# Nanobody variants against a bacterial DUF1499 domain-containing protein

A lone phenylalanine is the only aromatic residue at this site on the target, a bacterial DUF1499 domain-containing protein. It sits on a strand close to an aspartate, among loops that supply leucines, methionines and a short polar stretch.

Target sequence: MPLLSLSGQRPTSLGLKKNQLTPCPNTPNCVCSQDPDPGHQIDPLTFEGTPKEAFAKLKTILADTGNAEIIQETRNYIYAEFTSGLMGFVDDVEFYLDNRAKVIQVRSASRLGKSDLGANKSRVKSIQKKLKKA

The binder is a nanobody (VHH) of 117 residues, starting from: EVQLVESGGGLVQPGGSLRLSCAASGGTSSSYAMGWFRQAPGKEREFVAAIHWFRDYTAYADSVKGRFTISADNSKNTAYLQMNSLKPEDTAVYYCAKIHSVYSADWGQGTLVTVSS

This is the structural model for those sequences.
Amino acid sequence: MPLLSLSGQRPTSLGLKKNQLTPCPNTPNCVCSQDPDPGHQIDPLTFEGTPKEAFAKLKTILADTGNAEIIQETRNYIYAEFTSGLMGFVDDVEFYLDNRAKVIQVRSASRLGKSDLGANKSRVKSIQKKLKKA
Amino acid sequence: EVQLVESGGGLVQPGGSLRLSCAASGGTSSSYAMGWFRQAPGKEREFVAAIHWFRDYTAYADSVKGRFTISADNSKNTAYLQMNSLKPEDTAVYYCAKIHSVYSADWGQGTLVTVSS
Repeated sequence: MPLLSLSGQRPTSLGLKKNQLTPCPNTPNCVCSQDPDPGHQIDPLTFEGTPKEAFAKLKTILADTGNAEIIQETRNYIYAEFTSGLMGFVDDVEFYLDNRAKVIQVRSASRLGKSDLGANKSRVKSIQKKLKKA
Repeated sequence: EVQLVESGGGLVQPGGSLRLSCAASGGTSSSYAMGWFRQAPGKEREFVAAIHWFRDYTAYADSVKGRFTISADNSKNTAYLQMNSLKPEDTAVYYCAKIHSVYSADWGQGTLVTVSS
């Protein structure tokens, strides 16, 4: 029996609404490429080749990431849970393939707590590096 | 080796308050979490509260929400449990834990809290 798990409850607010990811709450543990607030903004993921090829590469990157689990997947949307560390904290990460802008819009947010010491931003930057090389 | 020393337990009347302290010493800590658990006679040890200062997050058992507050002083490697509005069912030995994972912790020896009705 576990002593303590800090995974929390999966949010019900995730998903695309009119081609937009949900804006971040007023906590520093969330970044979103479509957020109008500069305090939460991060560059979307960029890629070479077709959007379809890029999304397939993204799926492979996520599958190869040991602490990531894809929860939902459609032609233009992926939601993954990233379980961090020994305490089982979960960050909820969403990807929206924006065919018109030719980018992958991204939201990375900690499910619990108020601070992440930049972990969500670092995650997105790490995925960007892998997407360029894959 | 990590050593955890609880203090602040005692006898208190229903409705009263106590403040428990847990000082951690020794070892190298990669853990960002401390917690309080309790065990009443004849019952299994149960979770009371935890704090994770890296994530700025606190968690409480439903039975203590609104009455107990966990806090920590990182500079002193000390966690605190402020217990207000105490009830006879809060009577237990309270254990401090330095939590390393969902399955492992270092434990203190416990401090007894008795709430006499």

Numbering runs sequentially along each chain and follows no antibody scheme. All structures and outcomes here are computed, with no experimental confirmation. A script chooses the changes, and each mutant is built on and compared with the incumbent, the best design so far.

In the starting model, the binder's CDR2 covers target F89 and the loop from L112 to L117. CDR3 and several framework aromatics meet the target's N-terminal residues, and CDR3 also reaches target L86 and M87.

## 1. I99V and S104W

The verdict on I99V with S104W is reduced predicted binding. In the incumbent's CDR3, I99 rests against target M87 and S104 grazes target L3. The mutant cannot be placed reliably, so its contacts are unknown. Valine may fall short of the methionine, or tryptophan may crowd the leucine. Neither change is kept.

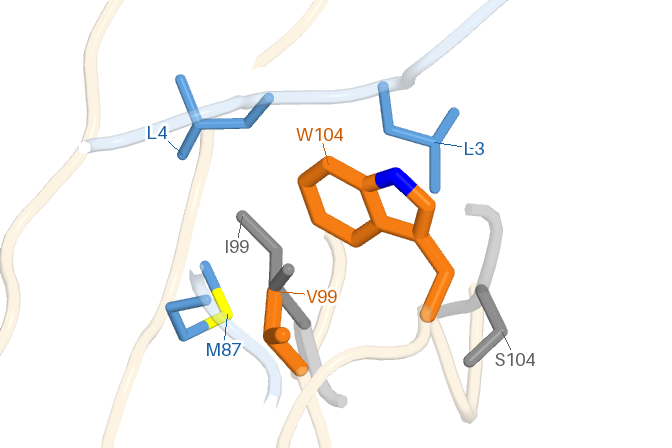
I99V and S104W overlaid on the incumbent's pose near target L3, L4 and M87, with old side chains gray, new ones orange and target residues blue. In every panel, a dashed line is a polar contact in that particular model; some don't hold up in repeat predictions, and the text doesn't count them.

## 2. Y57F and Y103N

This mutant carries Y57F and Y103N, and is predicted to destabilize binding. Y57 in CDR2 lies against target L6, F89, L112 and G113, while Y103 in CDR3 covers target M1 and P2. One change removes a hydroxyl and the other a whole ring. With no dependable model of the complex, either could be responsible, and both tyrosines stay.

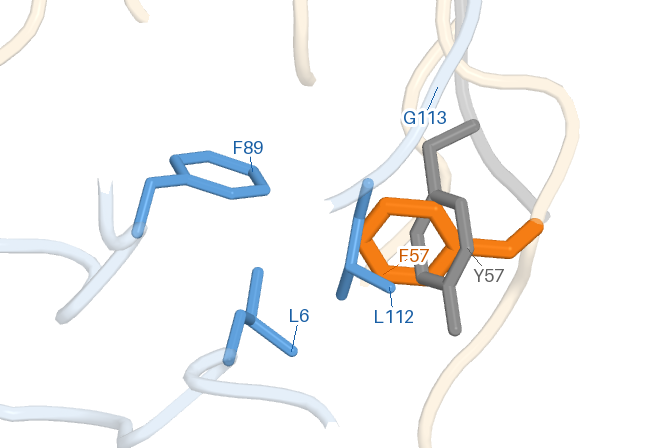
Y57F beside target L6, F89, L112 and G113.

## 3. A50V and D56N

The A50V, D56N mutant loses predicted affinity. In the incumbent's CDR2, A50 only brushes target L4, and D56 leans on target K114. The mutant's position on the target is uncertain. Removing a negative charge beside a lysine could cost some attraction, but that effect cannot be separated from the valine's added bulk. The incumbent stands.

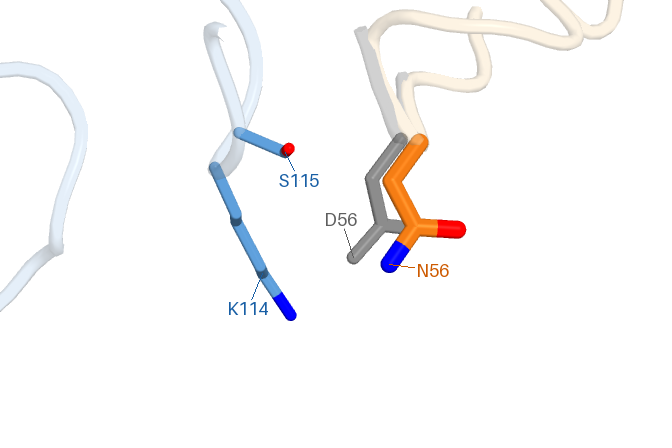
D56N overlaid on the incumbent's pose, with target K114 and S115.

## 4. R55M and Y57R

The short version for R55M with Y57R: binding is expected to be worse. In CDR2, R55 forms a salt bridge with target D91, hydrogen bonds to S84 and S110, and lies against F89, while its backbone pairs with that of target K114 and S115. Methionine cannot supply the charged tip, and arginine at binder position 57 puts a charge in largely nonpolar surroundings. Either could explain why no clear binding mode emerges. Both are discarded.

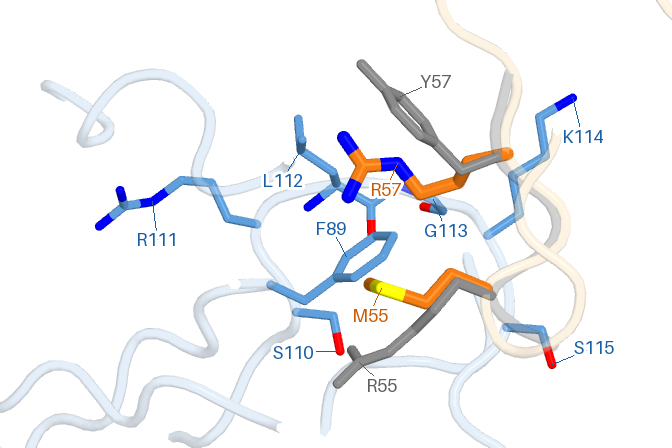
R55M and Y57R on the incumbent's pose, with target F89 and S110 through S115.

## 5. R55T and Y57F

Per the prediction, R55T with Y57F appears to compromise binding. Threonine is neutral and probably too short to reach target D91 as the arginine does. Phenylalanine keeps the ring that meets target L6 and F89, though the lost hydroxyl may matter too. The complex is too uncertain to settle this, and the pair is dropped.

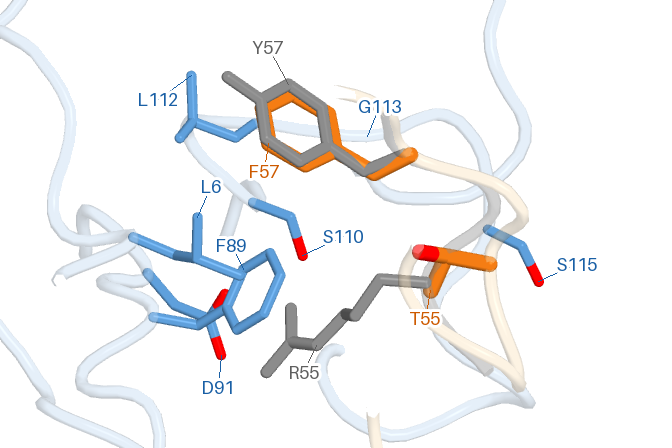
Y57F and R55T on the incumbent's pose, with target L6, F89, D91, S110, L112, G113 and S115.

## 6. F54H and R55M

Modelled binding deteriorates after F54H and R55M. The binder's F54 makes a hydrophobic contact with target L117, for which histidine is a more polar partner, and methionine again removes the charge facing target D91. No trustworthy placement results, so both explanations remain inferences. The starting design is still the incumbent.

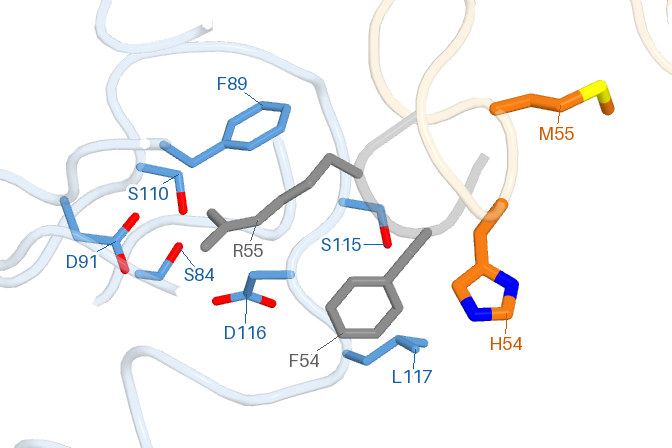
R55M and F54H on the incumbent's pose, with target S84, F89, D91, S110 and S115 through L117.

## 7. S101N

The verdict on S101N is essentially unchanged predicted binding. Serine and asparagine both sit against target L86, suggesting that this CDR3 position has room for a slightly larger polar group. Elsewhere, framework F37 loses touch with target L3 at no evident net cost. The incumbent keeps its serine.

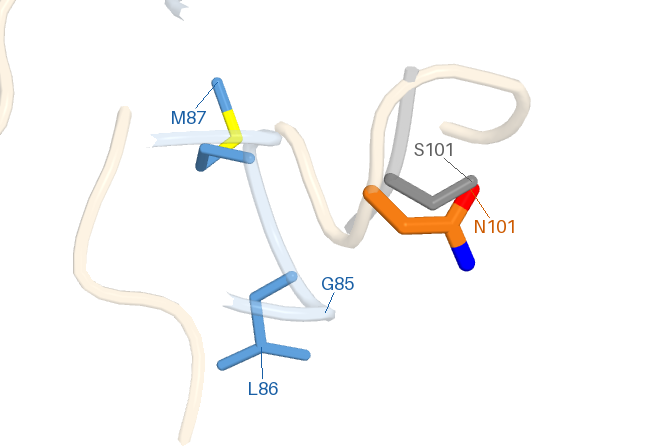
S101N beside target G85, L86 and M87.

## 8. Y103H

The change here is Y103H alone, and it is computed to destabilize binding. The binder's tyrosine covers target M1 and P2, whereas the histidine mutant finds no convincing position. Methionine and proline both pack well against aromatic faces, so a smaller, more polar ring probably serves them poorly. That reading also fits the asparagine in mutant 2. Y103 stays.

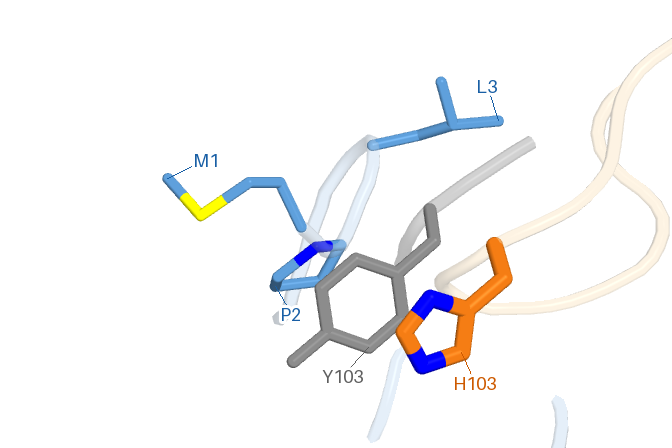
Y103H beside target M1, P2 and L3.

## 9. R55K

The R55K mutant loses predicted affinity. Lysine preserves the positive charge, yet the complex can no longer be modelled with confidence. Arginine's flat guanidinium group can engage target D91, S84 and S110 together, which lysine's shorter side chain would struggle to do. Shape and hydrogen bonding thus seem to matter beyond charge, consistent with the methionine and threonine mutants. R55 is retained.

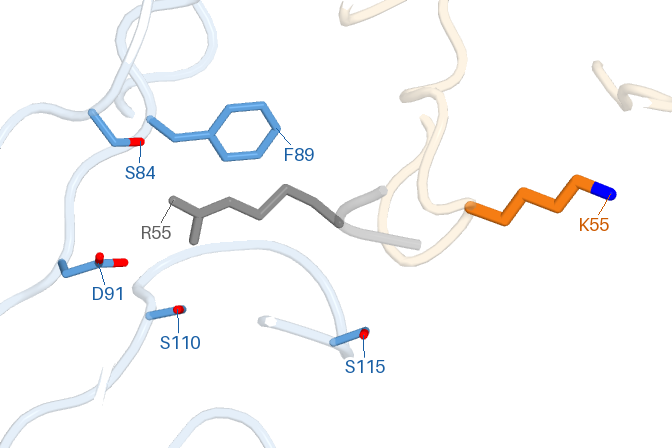
R55K on the incumbent's pose, with target S84, F89, D91, S110 and S115.

## 10. D56S and A105L

The short version for D56S with A105L: likely worse binding, by prediction. As in mutant 3, the binder gives up the acid next to target K114. Leucine also adds bulk in CDR3, where A105 just skims target L3. Lost attraction and crowding are both plausible, but the mutant's contacts cannot be read. Neither change carries forward.

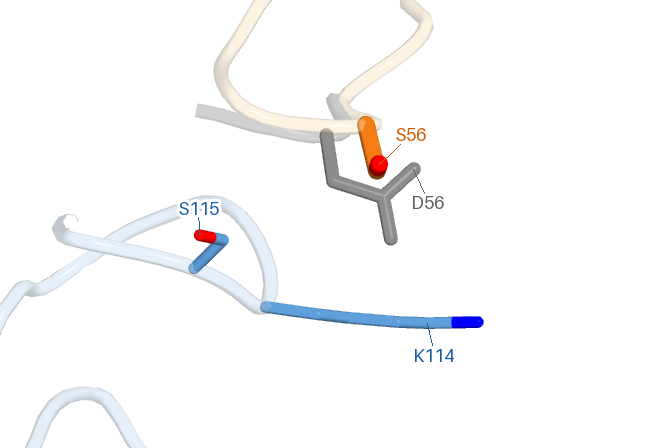
D56S on the incumbent's pose, with target K114 and S115.

## 11. A50V and F54L

Per the prediction, A50V with F54L appears to boost binding. The binder's V50 now presses on target L4, which alanine hardly reached. L54 keeps the contact with target L117 and adds a backbone hydrogen bond to target S115. Binder I99 also gains target L4, while framework F47 loses it and R55 loses its hydrogen bond to target S110.

Fuller packing around that N-terminal leucine and a better seated CDR2 may both contribute. Valine at position 50, also present in mutant 3, is evidently acceptable in this company. This mutant becomes the incumbent.

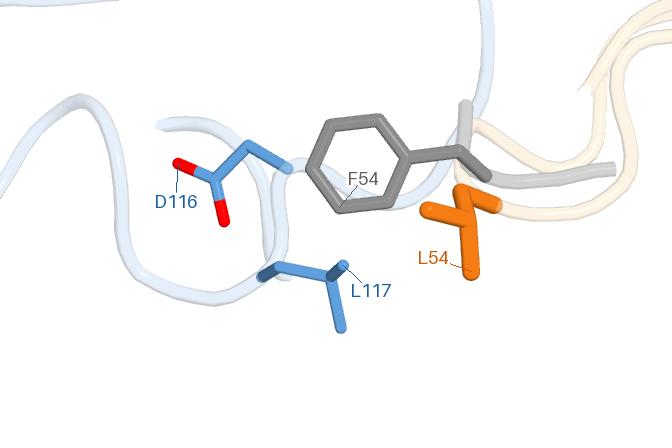
F54L beside target D116 and L117.

## 12. H52D and A59G

Modelled binding improves after H52D and A59G. In CDR2, aspartate touches target F89 just as histidine does, and position 59 has no persistent target contact before or after. Framework F47 regains target L4. The contacts at the changed positions do not explain the gain, though a small shift in the loop is possible. Both changes join the incumbent.

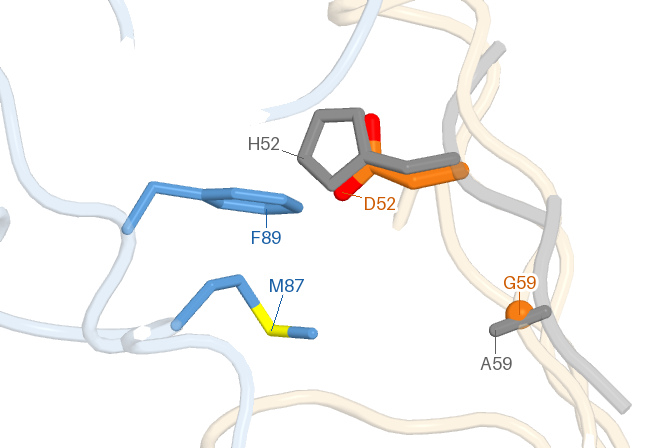
H52D and A59G with target M87 and F89.

## 13. V102I and A105W

The verdict on V102I with A105W is sharply reduced predicted binding. V102 in CDR3 nestles among target P2, L4 and M87, with its backbone hydrogen bonded to those of target L3 and L86. Even one extra carbon might disturb that pairing, or tryptophan may be too large where A105 approaches target L3. No reliable arrangement is found, and the incumbent stands.

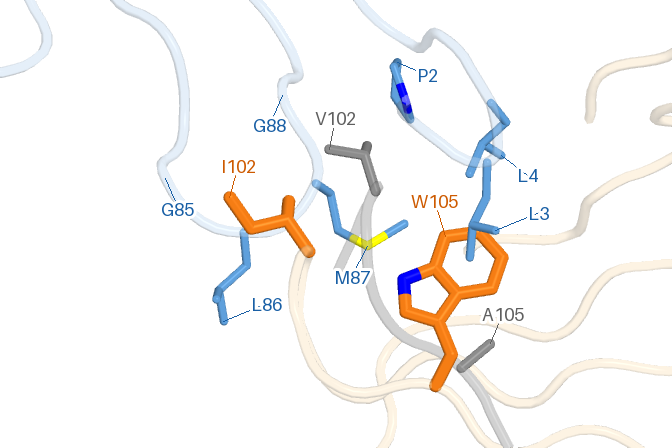
V102I and A105W on the incumbent's pose, with target P2 through L4 and G85 through G88.

## 14. V50A and L54F

This mutant carries V50A and L54F, and is predicted to destabilize binding strongly. It reverses the changes of mutant 11 while keeping D52 and G59. Alanine gives up target L4 and only grazes M87, while phenylalanine still meets target L117. Binder I99 loses target L4 and binder S101 loses target L86, although A33 in CDR1 picks up target M87.

The result supports V50 and L54 as a pair without separating their contributions, and both stay.

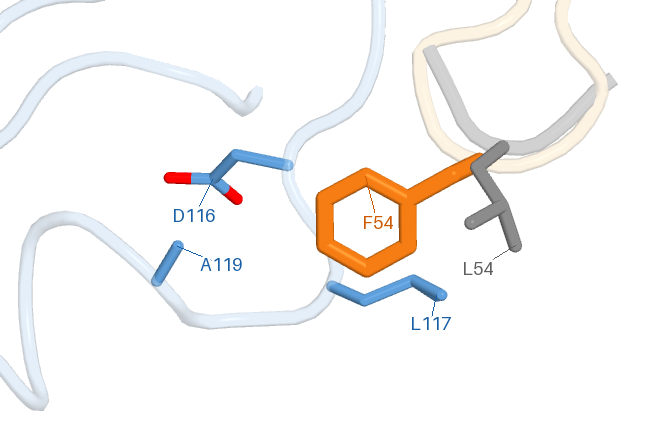
L54F beside target D116, L117 and A119.

## 15. Y32R

The Y32R mutant gains predicted affinity. The tyrosine in CDR1 makes no lasting contact with the target, whereas arginine lies against target M87. No salt bridge appears, so the benefit may come from the long, flexible side chain reaching the methionine. R32 is carried into the new incumbent.

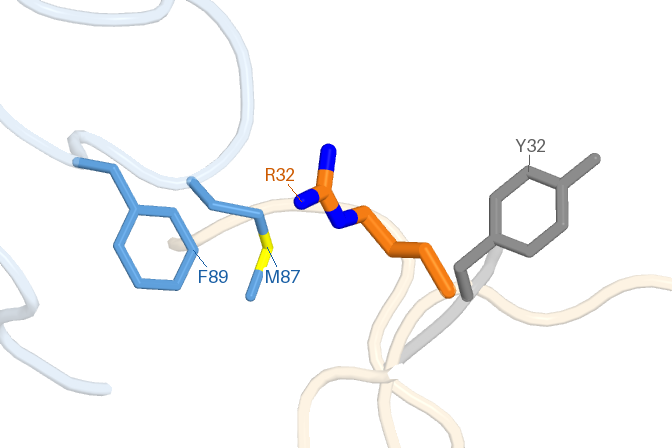
Y32R with target M87 and F89.

## 16. R55I and V102F

The short version for R55I with V102F: binding is expected to be far worse. Isoleucine cannot reproduce the arginine's salt bridge to target D91 or its hydrogen bond to S110, which is present again in this incumbent. Phenylalanine brings a large ring to the valine's place among target P2, L4 and M87. Either could account for the poorly defined complex, and both are rejected.

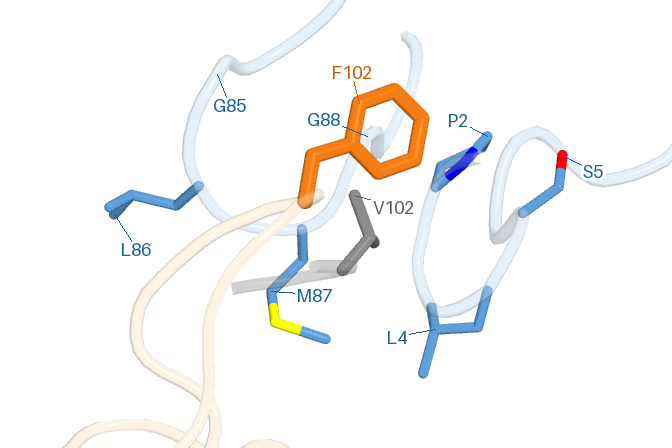
V102F with target P2, L4, S5 and G85 through G88.

## 17. L54V and D56E

Modelled binding remains comparable after L54V and D56E. Valine still reaches target L117. Glutamate keeps the negative charge and the backbone hydrogen bond with target K114, while its packing shifts from target K114 to S115. These conservative changes appear tolerated together but offer no clear advantage, so the incumbent is unchanged.

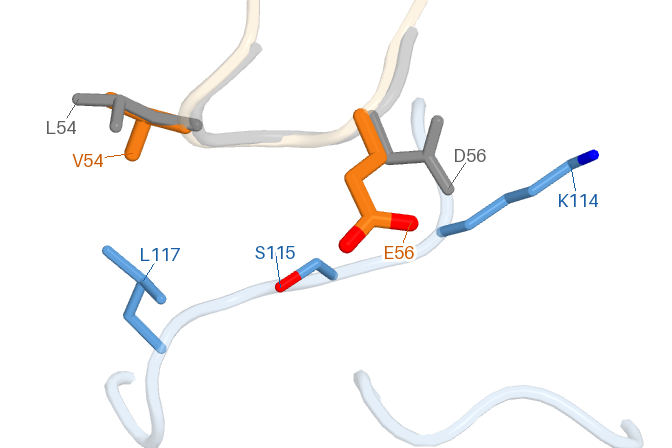
D56E and L54V with target K114, S115 and L117.

## The resulting design

The best design is mutant 15, which carries Y32R, A50V, H52D, F54L and A59G. It is predicted to bind far better than the start, and its interface is modelled with confidence.

Final sequence: EVQLVESGGGLVQPGGSLRLSCAASGGTSSSRAMGWFRQAPGKEREFVAVIDWLRDYTGYADSVKGRFTISADNSKNTAYLQMNSLKPEDTAVYYCAKIHSVYSADWGQGTLVTVSS

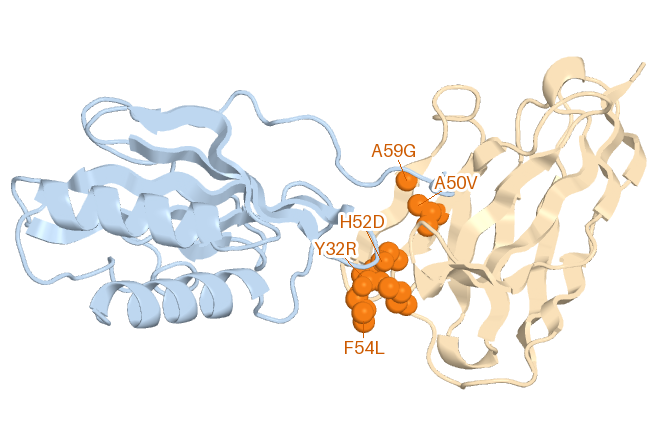
The whole final complex, with the target pale blue, the binder pale orange and side chains that differ from the start as orange spheres.

## What this target wants from a binder

In CDR2, the predictions favor arginine at 55, lying against target F89 and pairing with D91. Even lysine falls short there. Around it they favor tyrosine at 57 against target L6, F89 and L112, and an acid at 56 near target K114, although neither position is varied alone. Valine at 50 on target L4 is favored together with an aliphatic residue at 54 on target L117. Binder D52 and G59 also help as a pair, for unclear reasons.

In CDR3, the predictions favor a compact valine at 102, whose backbone links target L3 and L86, and tyrosine at 103 over target M1 and P2. Binder I99 and framework F37, F47 and W107 complete the hydrophobic cover of target L3, L4 and M87. Arginine at 32 extends CDR1 to the same methionine, and position 101 accepts serine or asparagine.

The clearest things to avoid are replacing R55 and putting a smaller, more polar residue at 103. Neutralizing position 56 and adding bulk at 102, 104 or 105 are also disfavored in the predictions, though that evidence comes only from paired changes.